# Reshaping a minibinder against a PAAR repeat protein

The target was a PAAR repeat-containing protein from Burkholderiales, possibly a single domain of it.

Target sequence: MKRFDIVKGDTTTAGGVVQGGASGDLLHGREQAYENDPVLCPACGSVGVIKCEGPRHSMTGPDAREAALSDDLCICKCSPPPKLIASQSTSYTLT

Starting 66-residue minibinder: QNGYIEYEFEYKNGKAKMSFPAKKLSKKQQIFVLKEIEKLAELAKKGKLSFIEVKNKIHKLIEKLQ

Structure prediction before any mutation:
């Protein structure tokens, strides 16, 4: 099963927008997102953070943060938390 | 092991850690994949690849081998 990498500018099921990390790791010119990266969530008016969840073959960057994948959560004021949506299907992690 | 290849290497000012499925790979194929990870990690240490690019190349390799 494939879960796709999340980058800055990707959205959530509630129309949130991933703000990306400071790592400088680019995927097709956009920054890879990681756990705790901010997400602007217009549905609830709060800034959420990425929470990685579910089974995966782990990939952590140099600051020990897990790389975000499709269906990871945006922890904001929404209930249930929105899920991240990847804008591409060429870069992924097998699960 | 539990059918996973785990690899850690120095990357930027910390360490990158990666885990890959190995359950459907033979021991010979697992050694081959590990050697490829080592080569790509050296390039990433030198700034020639990101660790995302290493991960993608290795996932594609594993898919071809299965």
């Amino acid at each position: 099963m494939k879960r796709f990498d999340i980058v800055k500018g990707d959205t959530t099921t509630a129309g949130g927008v991933v703000q990306g990390g400071a790592s400088g790791d680019l995927l097709h010119g956009r920054e890879q997102a990681y756990e705790n990266d901010p997400v602007l969530c217009p549905a609830c008016g709060s800034v959420g953070v990425i929470k990685c969840e579910g089974p995966r073959h782990s990939m952590t960057g140099p600051d020990a943060r897990e790389a975000a994948l499709s269906d990871d959560l945006c922890i904001c004021k929404c209930s249930p938390p929105p899920k991240l949506i990847a804008s591409q299907s060429t870069s992924y992690t097998l699960t | 092991q539990n059918g996973y290849i785990e690899y850690e290497f120095e990357y930027k000012n910390g360490k990158a850690k990666m885990s890959f499925p190995a359950k459907k790979l033979s021991k010979k194929q697992q050694i081959f994949v590990l050697k490829e990870i080592e080569k790509l990690a050296e390039l990433a240490k030198k700034g020639k690849l990101s660790f995302i690019e290493v991960k993608n190349k290795i996932h594609k390799l594993i898919e071809k081998l299965q």

The target's site combined loops around Asp25 and His57–Pro62 with a strand carrying Tyr92–Leu94. The binder met it mainly through its second strand and second helix. All structures and binding effects described here were computed, not measured.

## Trial 1

Isoleucine went in place of both Met18 and Pro21, and glycine in place of Phe20, along a stretch touching target His57, Met59 and Leu94. The complex was predicted to form far less readily. No reliable pose emerged; glycine may have loosened the strand, but the changes were not separated.

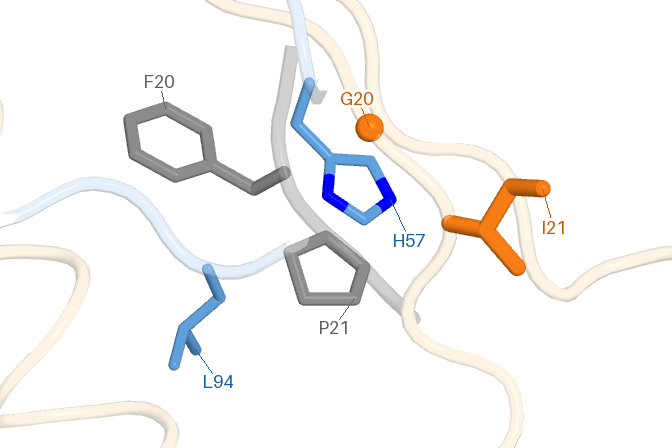
Isoleucine at 21 and glycine at 20, overlaid on the earlier pose, with old side chains gray, new ones orange, and target His57 and Leu94 blue. These views use one predicted model apiece and draw its polar contacts as dashes; a bond that most other predictions lack is treated as absent in the text.

## Trial 2

Lysine went in place of Asn13 and valine in place of Ile62, neither previously in steady contact. Predicted engagement was enhanced, and this became the working design. Val62 rested against target Leu94, whose backbone gained a hydrogen bond from binder His59. The smaller side chain may have seated the helix better, though Lys13 could also have contributed.

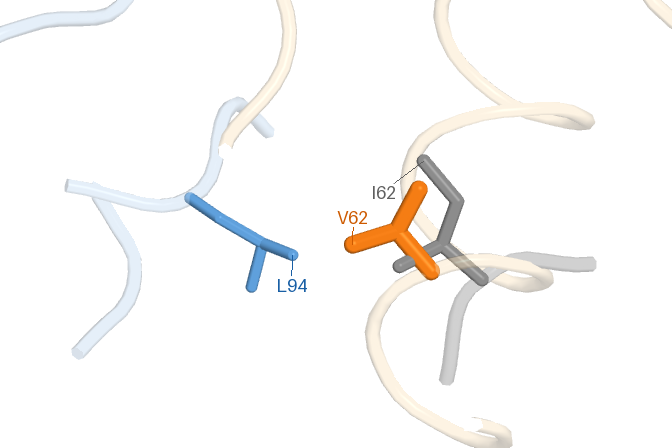
Valine at 62, with target Leu94.

## Trial 3

Isoleucine went in place of Ser19 and Pro21, phenylalanine in place of Ile52, and glutamate in place of Lys60. The originals touched target Ser58, Leu94, Gln32 and Tyr92, respectively. The computed verdict was a large loss, with no dependable pose to explain it.

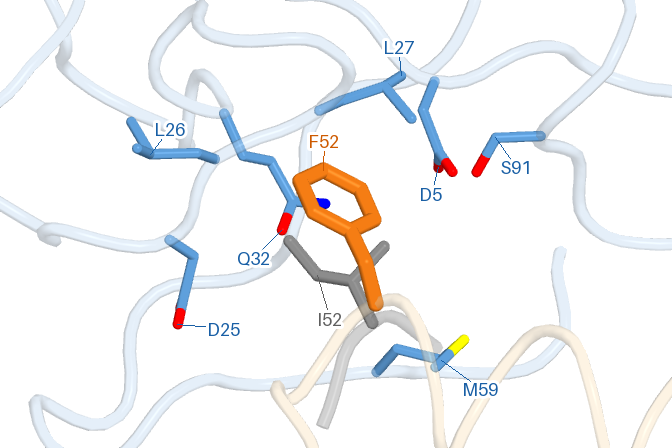
Phenylalanine at 52, with target Asp25, Leu27 and Gln32.

## Trial 4

Phenylalanine again went in place of Ile52, which touched target Asp25 and Gln32, with tyrosine in place of peripheral Phe20 and valine in place of noncontacting Ala41. In silico, affinity declined sharply. Phe52 reached target Leu26, Leu27 and Met59, but binder Pro21 and His59 lost interactions with target Leu94, suggesting that added bulk shifted the binder.

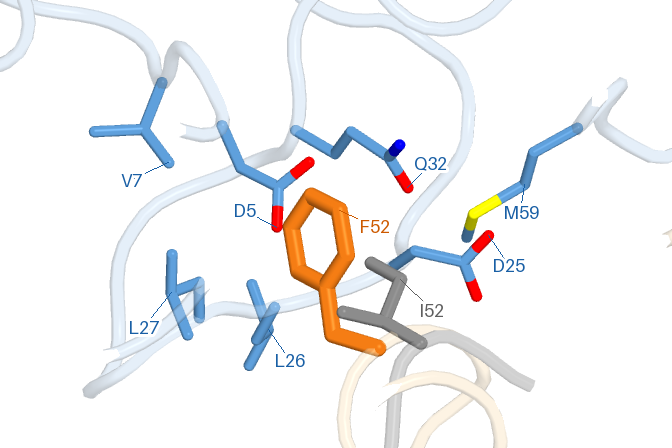
Phenylalanine at 52, with target Leu26, Leu27 and Met59.

## Trial 5

Lysine went in place of Tyr11, threonine in place of Lys12, and methionine in place of Asn56 and His59. These had touched target Pro62, Asp25, Ser91 and Leu94, respectively. By the model's reckoning, binding was weaker. Both methionines made contact, but probably could not repay the lost hydrogen bonds and Lys12's salt bridge.

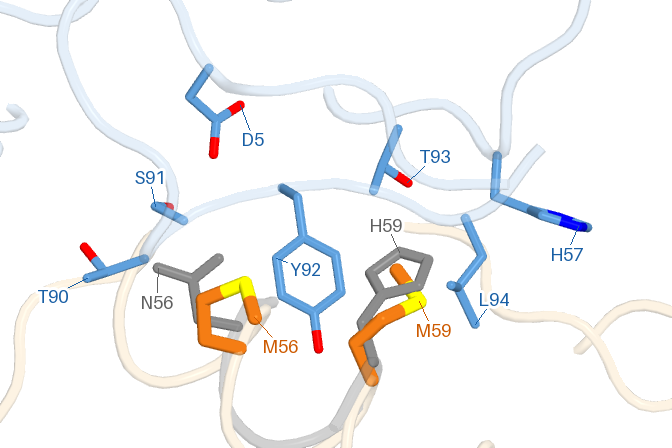
Methionines at 56 and 59, with target Ser91–Leu94.

## Trial 6

Phenylalanine went in place of Tyr11, tyrosine in place of Phe51, arginine in place of Lys55, and asparagine in place of His59. Their target partners included Pro62, Met59, Asp5 and Leu94, respectively. The complex was predicted to form about as readily, and the working design stayed. Arg55 kept the salt bridge to target Asp5 and Asn59 hydrogen-bonded to target Thr93, so similar chemistry apparently sufficed.

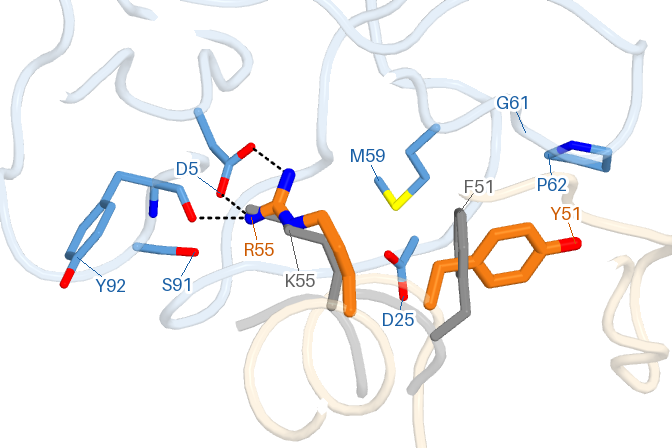
Tyrosine at 51 and arginine at 55, with target Asp5 and Asp25.

## Trial 7

Methionine went in place of peripheral Lys15, tryptophan in place of Met18, glutamine in place of Ser19, and tyrosine in place of Lys60. The last three touched target Met59, Ser58 and Tyr92. Modelled engagement was impaired. Trp18 and Gln19 kept their partners, while Tyr60 lost contact, a possible cause.

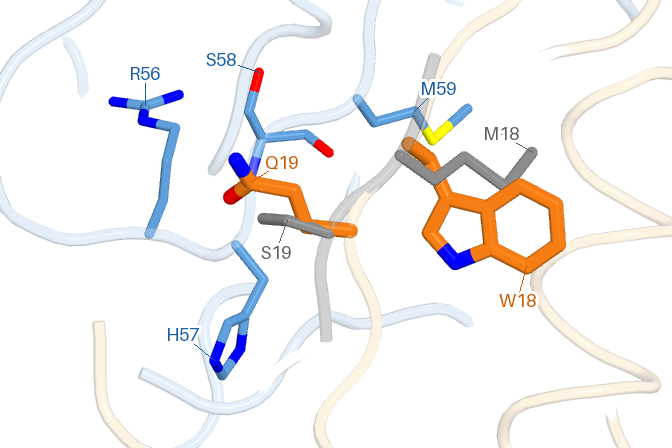
Tryptophan at 18 and glutamine at 19, with target His57–Met59.

## Trial 8

Tyrosine in place of Phe51 and arginine in place of Lys55 returned, with isoleucine in place of Lys17 and glutamate in place of Asn56, which hydrogen-bonded to target Thr60 and Ser91, respectively. The predicted verdict was a heavy loss, without a credible pose. The first pair had been tolerated in trial 6, casting suspicion on the second.

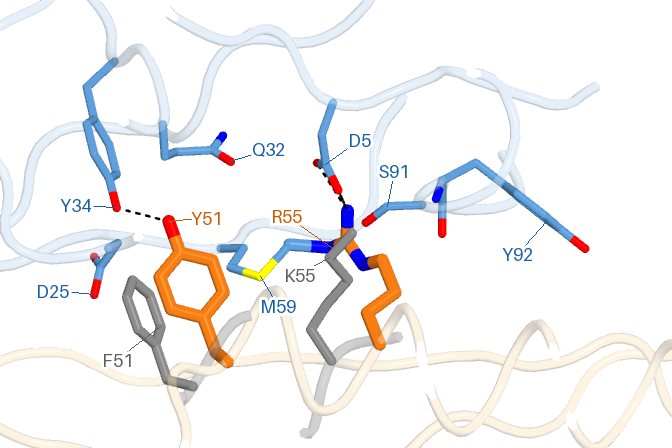
Tyrosine at 51 and arginine at 55, with target Asp5 and Met59.

## Trial 9

Tyrosine went in place of peripheral Lys15, and methionine in place of Pro21, which lay against target His57 and Leu94. Computed affinity declined. Tyr15 stayed peripheral, while Met21 and binder His59 lost target Leu94, suggesting that compact proline fitted this corner better.

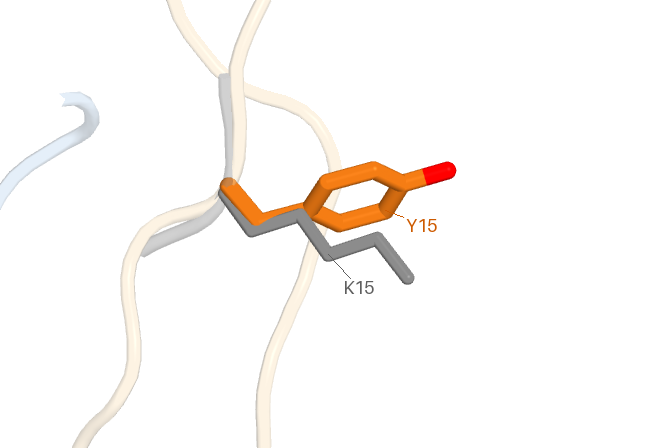
Tyrosine in place of Lys15.

## Trial 10

Methionine went in place of Lys15 and leucine in place of Phe20, which grazed target Thr60–Pro62 and His57, respectively. The model judged this a weaker binder. Both positions remained marginal, but helix contacts with target Tyr92 and Leu94 thinned, hinting at an indirect effect.

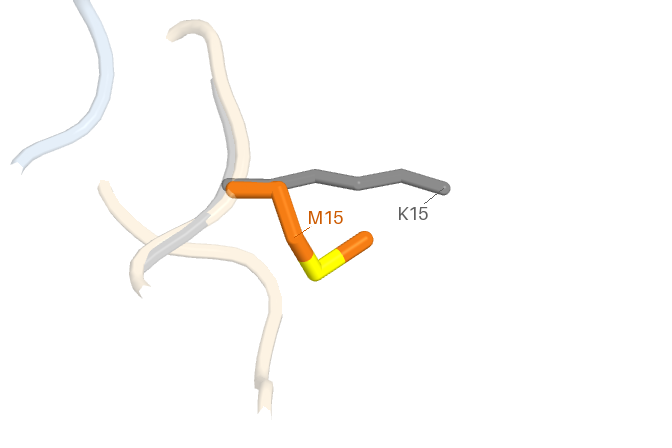
Methionine in place of Lys15.

## Trial 11

Arginine went in place of Lys15 and proline in place of Phe20, both peripheral, with glutamine in place of His59, which touched target Thr93 and Leu94. The complex was expected to form less readily. Gln59 still hydrogen-bonded to the target backbone; proline, lacking a backbone NH, may have disturbed the binder's strand.

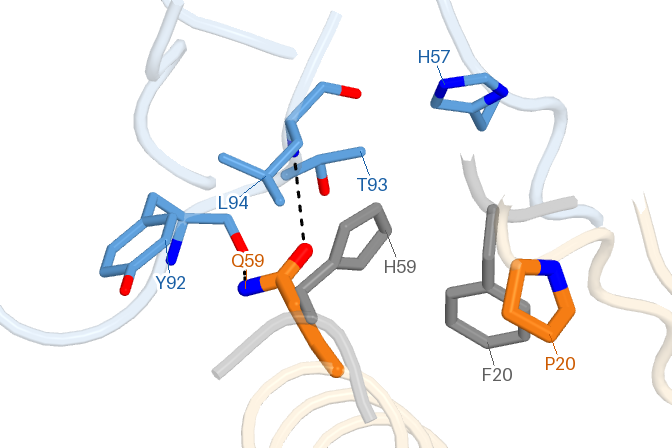
Glutamine at 59 and proline at 20, with target His57 and Leu94.

## Trial 12

Phenylalanine went in place of Lys17, backbone-paired with target Thr60, and tyrosine in place of Phe20, beside target His57. Predicted engagement was severely impaired. No trustworthy pose showed why, although Tyr20 had also accompanied the large loss in trial 4.

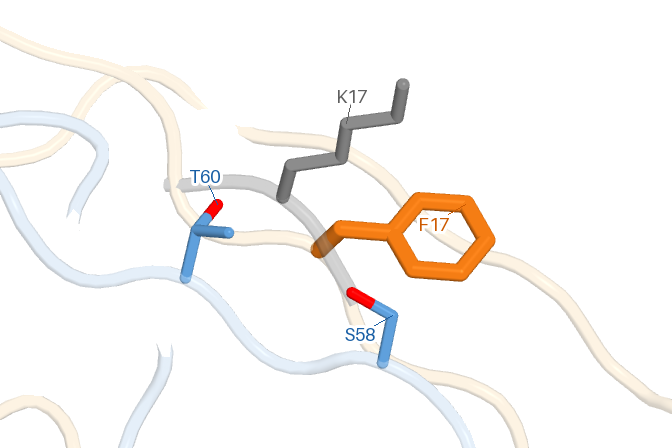
Phenylalanine at 17, with target Ser58 and Thr60.

## Trial 13

Leucine went in place of Ala16 and threonine in place of Lys17, both by target Thr60. Asparagine in place of peripheral Phe20 and arginine in place of His59, on target Leu94, joined them. The modelled verdict was a large loss. The pose was uncertain, leaving the cause unresolved.

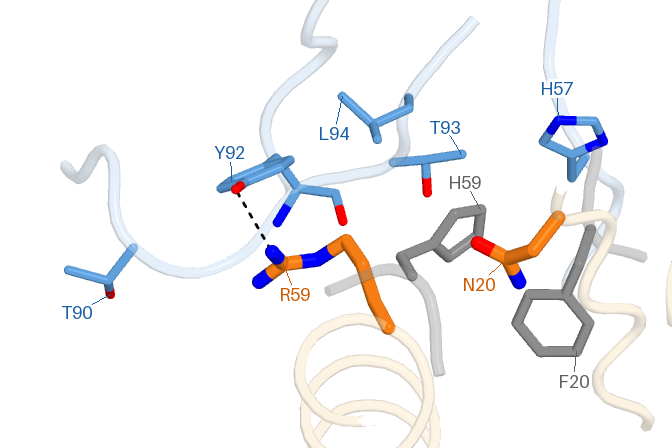
Arginine at 59 and asparagine at 20, with target His57 and Leu94.

## Trial 14

Alanine went in place of Phe51, which covered target Asp25, Tyr34, Met59 and Gly61. Phenylalanine went in place of Tyr11, against target Pro62, and tyrosine in place of noncontacting Leu65. In silico, affinity improved, and all three entered the working design.

None of the new residues made substantial contact. However, binder Lys13 gained a hydrogen bond to target Gly24's backbone, and binder Ile52 reached target Asp5. Removing the ring at 51 perhaps let the interface resettle, though that change was not isolated.

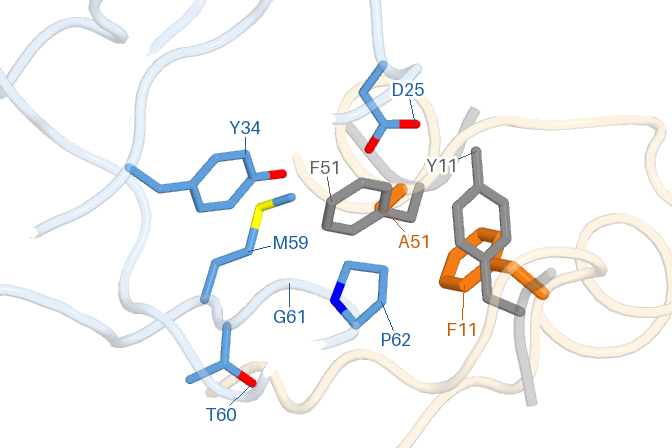
Alanine at 51 and phenylalanine at 11, with target Asp25, Met59 and Pro62.

## Trial 15

Tryptophan went in place of Lys17 and glutamine in place of Ser19, backbone partners of target Thr60 and Ser58, with lysine in place of Ala51, near target Asp25. The model rated binding about equal, and nothing was carried forward. Backbone pairing survived, and Lys51 formed a salt bridge with Asp25, perhaps offset by the cost of shedding water.

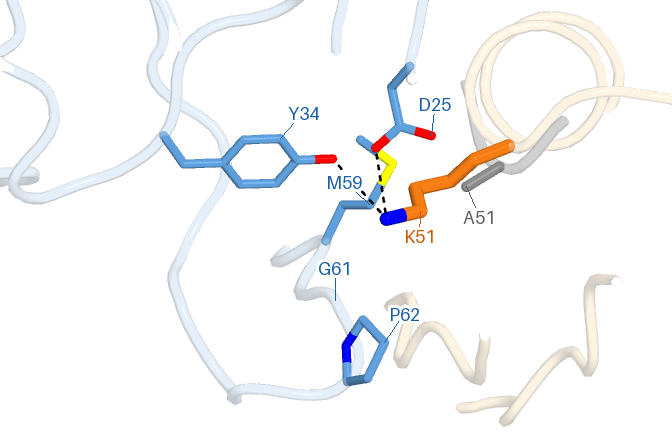
Lysine at 51, with target Asp25 and Tyr34.

## Trial 16

Glutamine went in place of Ala16, which grazed target Thr60. At noncontacting positions, leucine went in place of Phe32, lysine in place of Glu42, and glutamate in place of Lys64. The complex was predicted to form more readily, making this the working design.

Gln16 hydrogen-bonded to target Thr60's backbone and lay along Gly61 and Pro62. Its longer reach and amide tip plausibly suited that loop, though the other changes may share the credit.

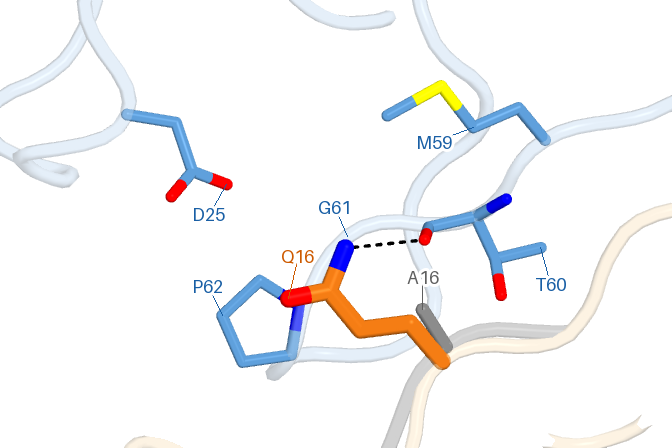
Glutamine at 16, with target Thr60–Pro62.

## Trial 17

Along target Thr60–Pro62, tryptophan went in place of Lys15, tyrosine in place of Gln16, and asparagine in place of Lys17. Isoleucine went in place of Lys55, partner of target Asp5. Computed engagement was greatly impaired, with no convincing pose. Isoleucine's inability to form a salt bridge likely contributed.

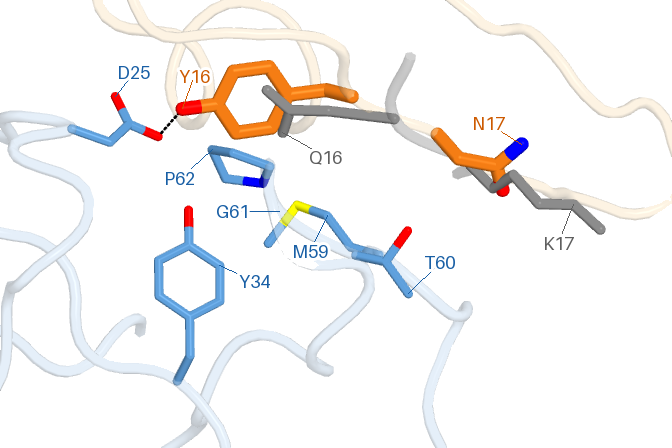
Tyrosine at 16 and asparagine at 17, with target Thr60–Pro62.

## Trial 18

Proline went in place of Gln16, isoleucine in place of Ser19 and Pro21, and asparagine in place of His59. The originals touched target Thr60, Ser58, His57 and Leu94, respectively. The predicted verdict was a steep loss, and the pose was unreliable. Adding one proline and removing another may have distorted the strand.

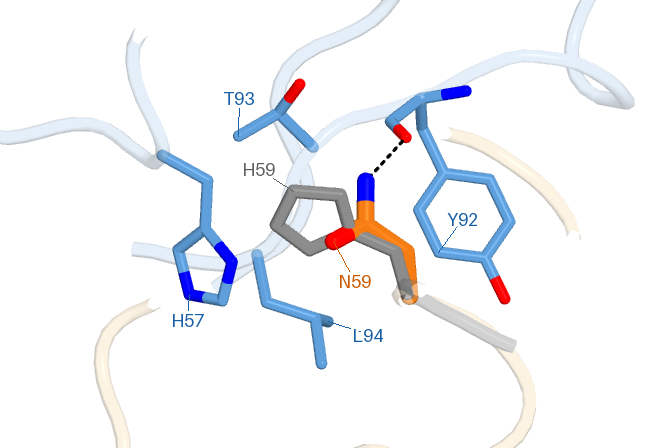
Asparagine at 59, with target Tyr92–Leu94.

## Trial 19

Glutamate went in place of Tyr4 and methionine in place of Phe20, both skimming target His57, with proline in place of Val62, against target Leu94. Modelled affinity declined steeply. Glu4 hydrogen-bonded to His57, but Pro62 lost Leu94 and probably disrupted the helix.

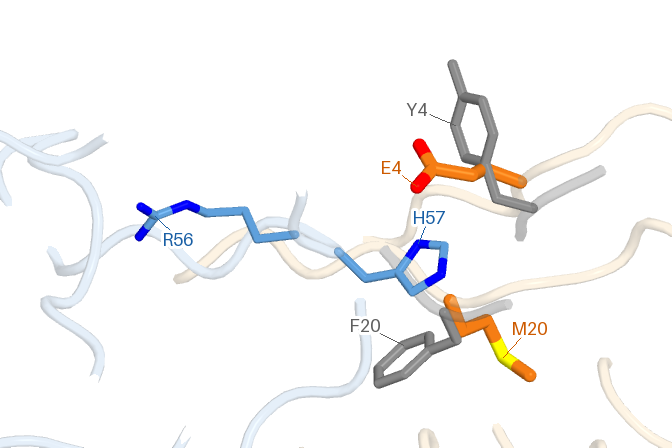
Glutamate at 4 and methionine at 20, with target Arg56 and His57.

## What the predictions favored

The best design came from trial 16, retained the changes from trials 2 and 14, and was predicted to bind far better than the start.

Final sequence: QNGYIEYEFEFKKGKQKMSFPAKKLSKKQQILVLKEIEKLAKLAKKGKLSAIEVKNKIHKLVEEYQ

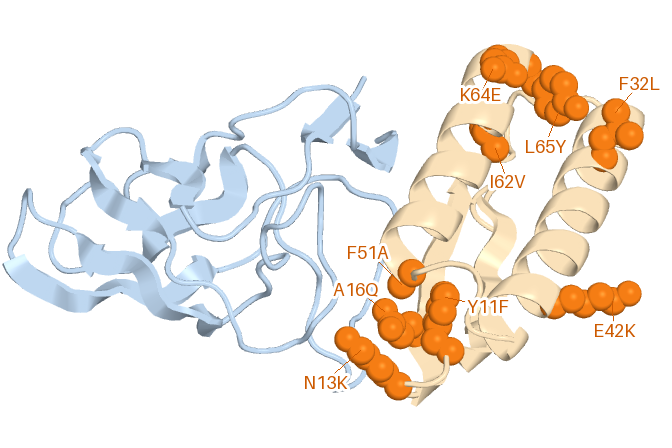
The final complex, with target pale blue, binder pale orange, and changed side chains as orange spheres.

On the binder's strand, the predictions favored backbone pairing from positions 17 and 19 to target Thr60 and Ser58. Around it sat an amide at 16, nonpolar Met18 against target Met59, and compact Pro21 against target His57 and Leu94. Nearby, binder Lys13 paired with target Asp25.

On the helix, they favored a positive charge at 55 for target Asp5, hydrogen-bonding side chains at 56 and 59 for target Ser91–Leu94, and modest aliphatic residues at 52 and 62. Binder Lys60 lay against target Tyr92, and binder Glu63 paired with target Lys2. Position 51 needed no large side chain.

The predictions disfavored variants that carried phenylalanine at 52 or proline at 62, or that replaced Pro21, Asn56 or Phe20, the last perhaps supporting the binder's own fold. Those changes always came with others, so each warning remains an inference.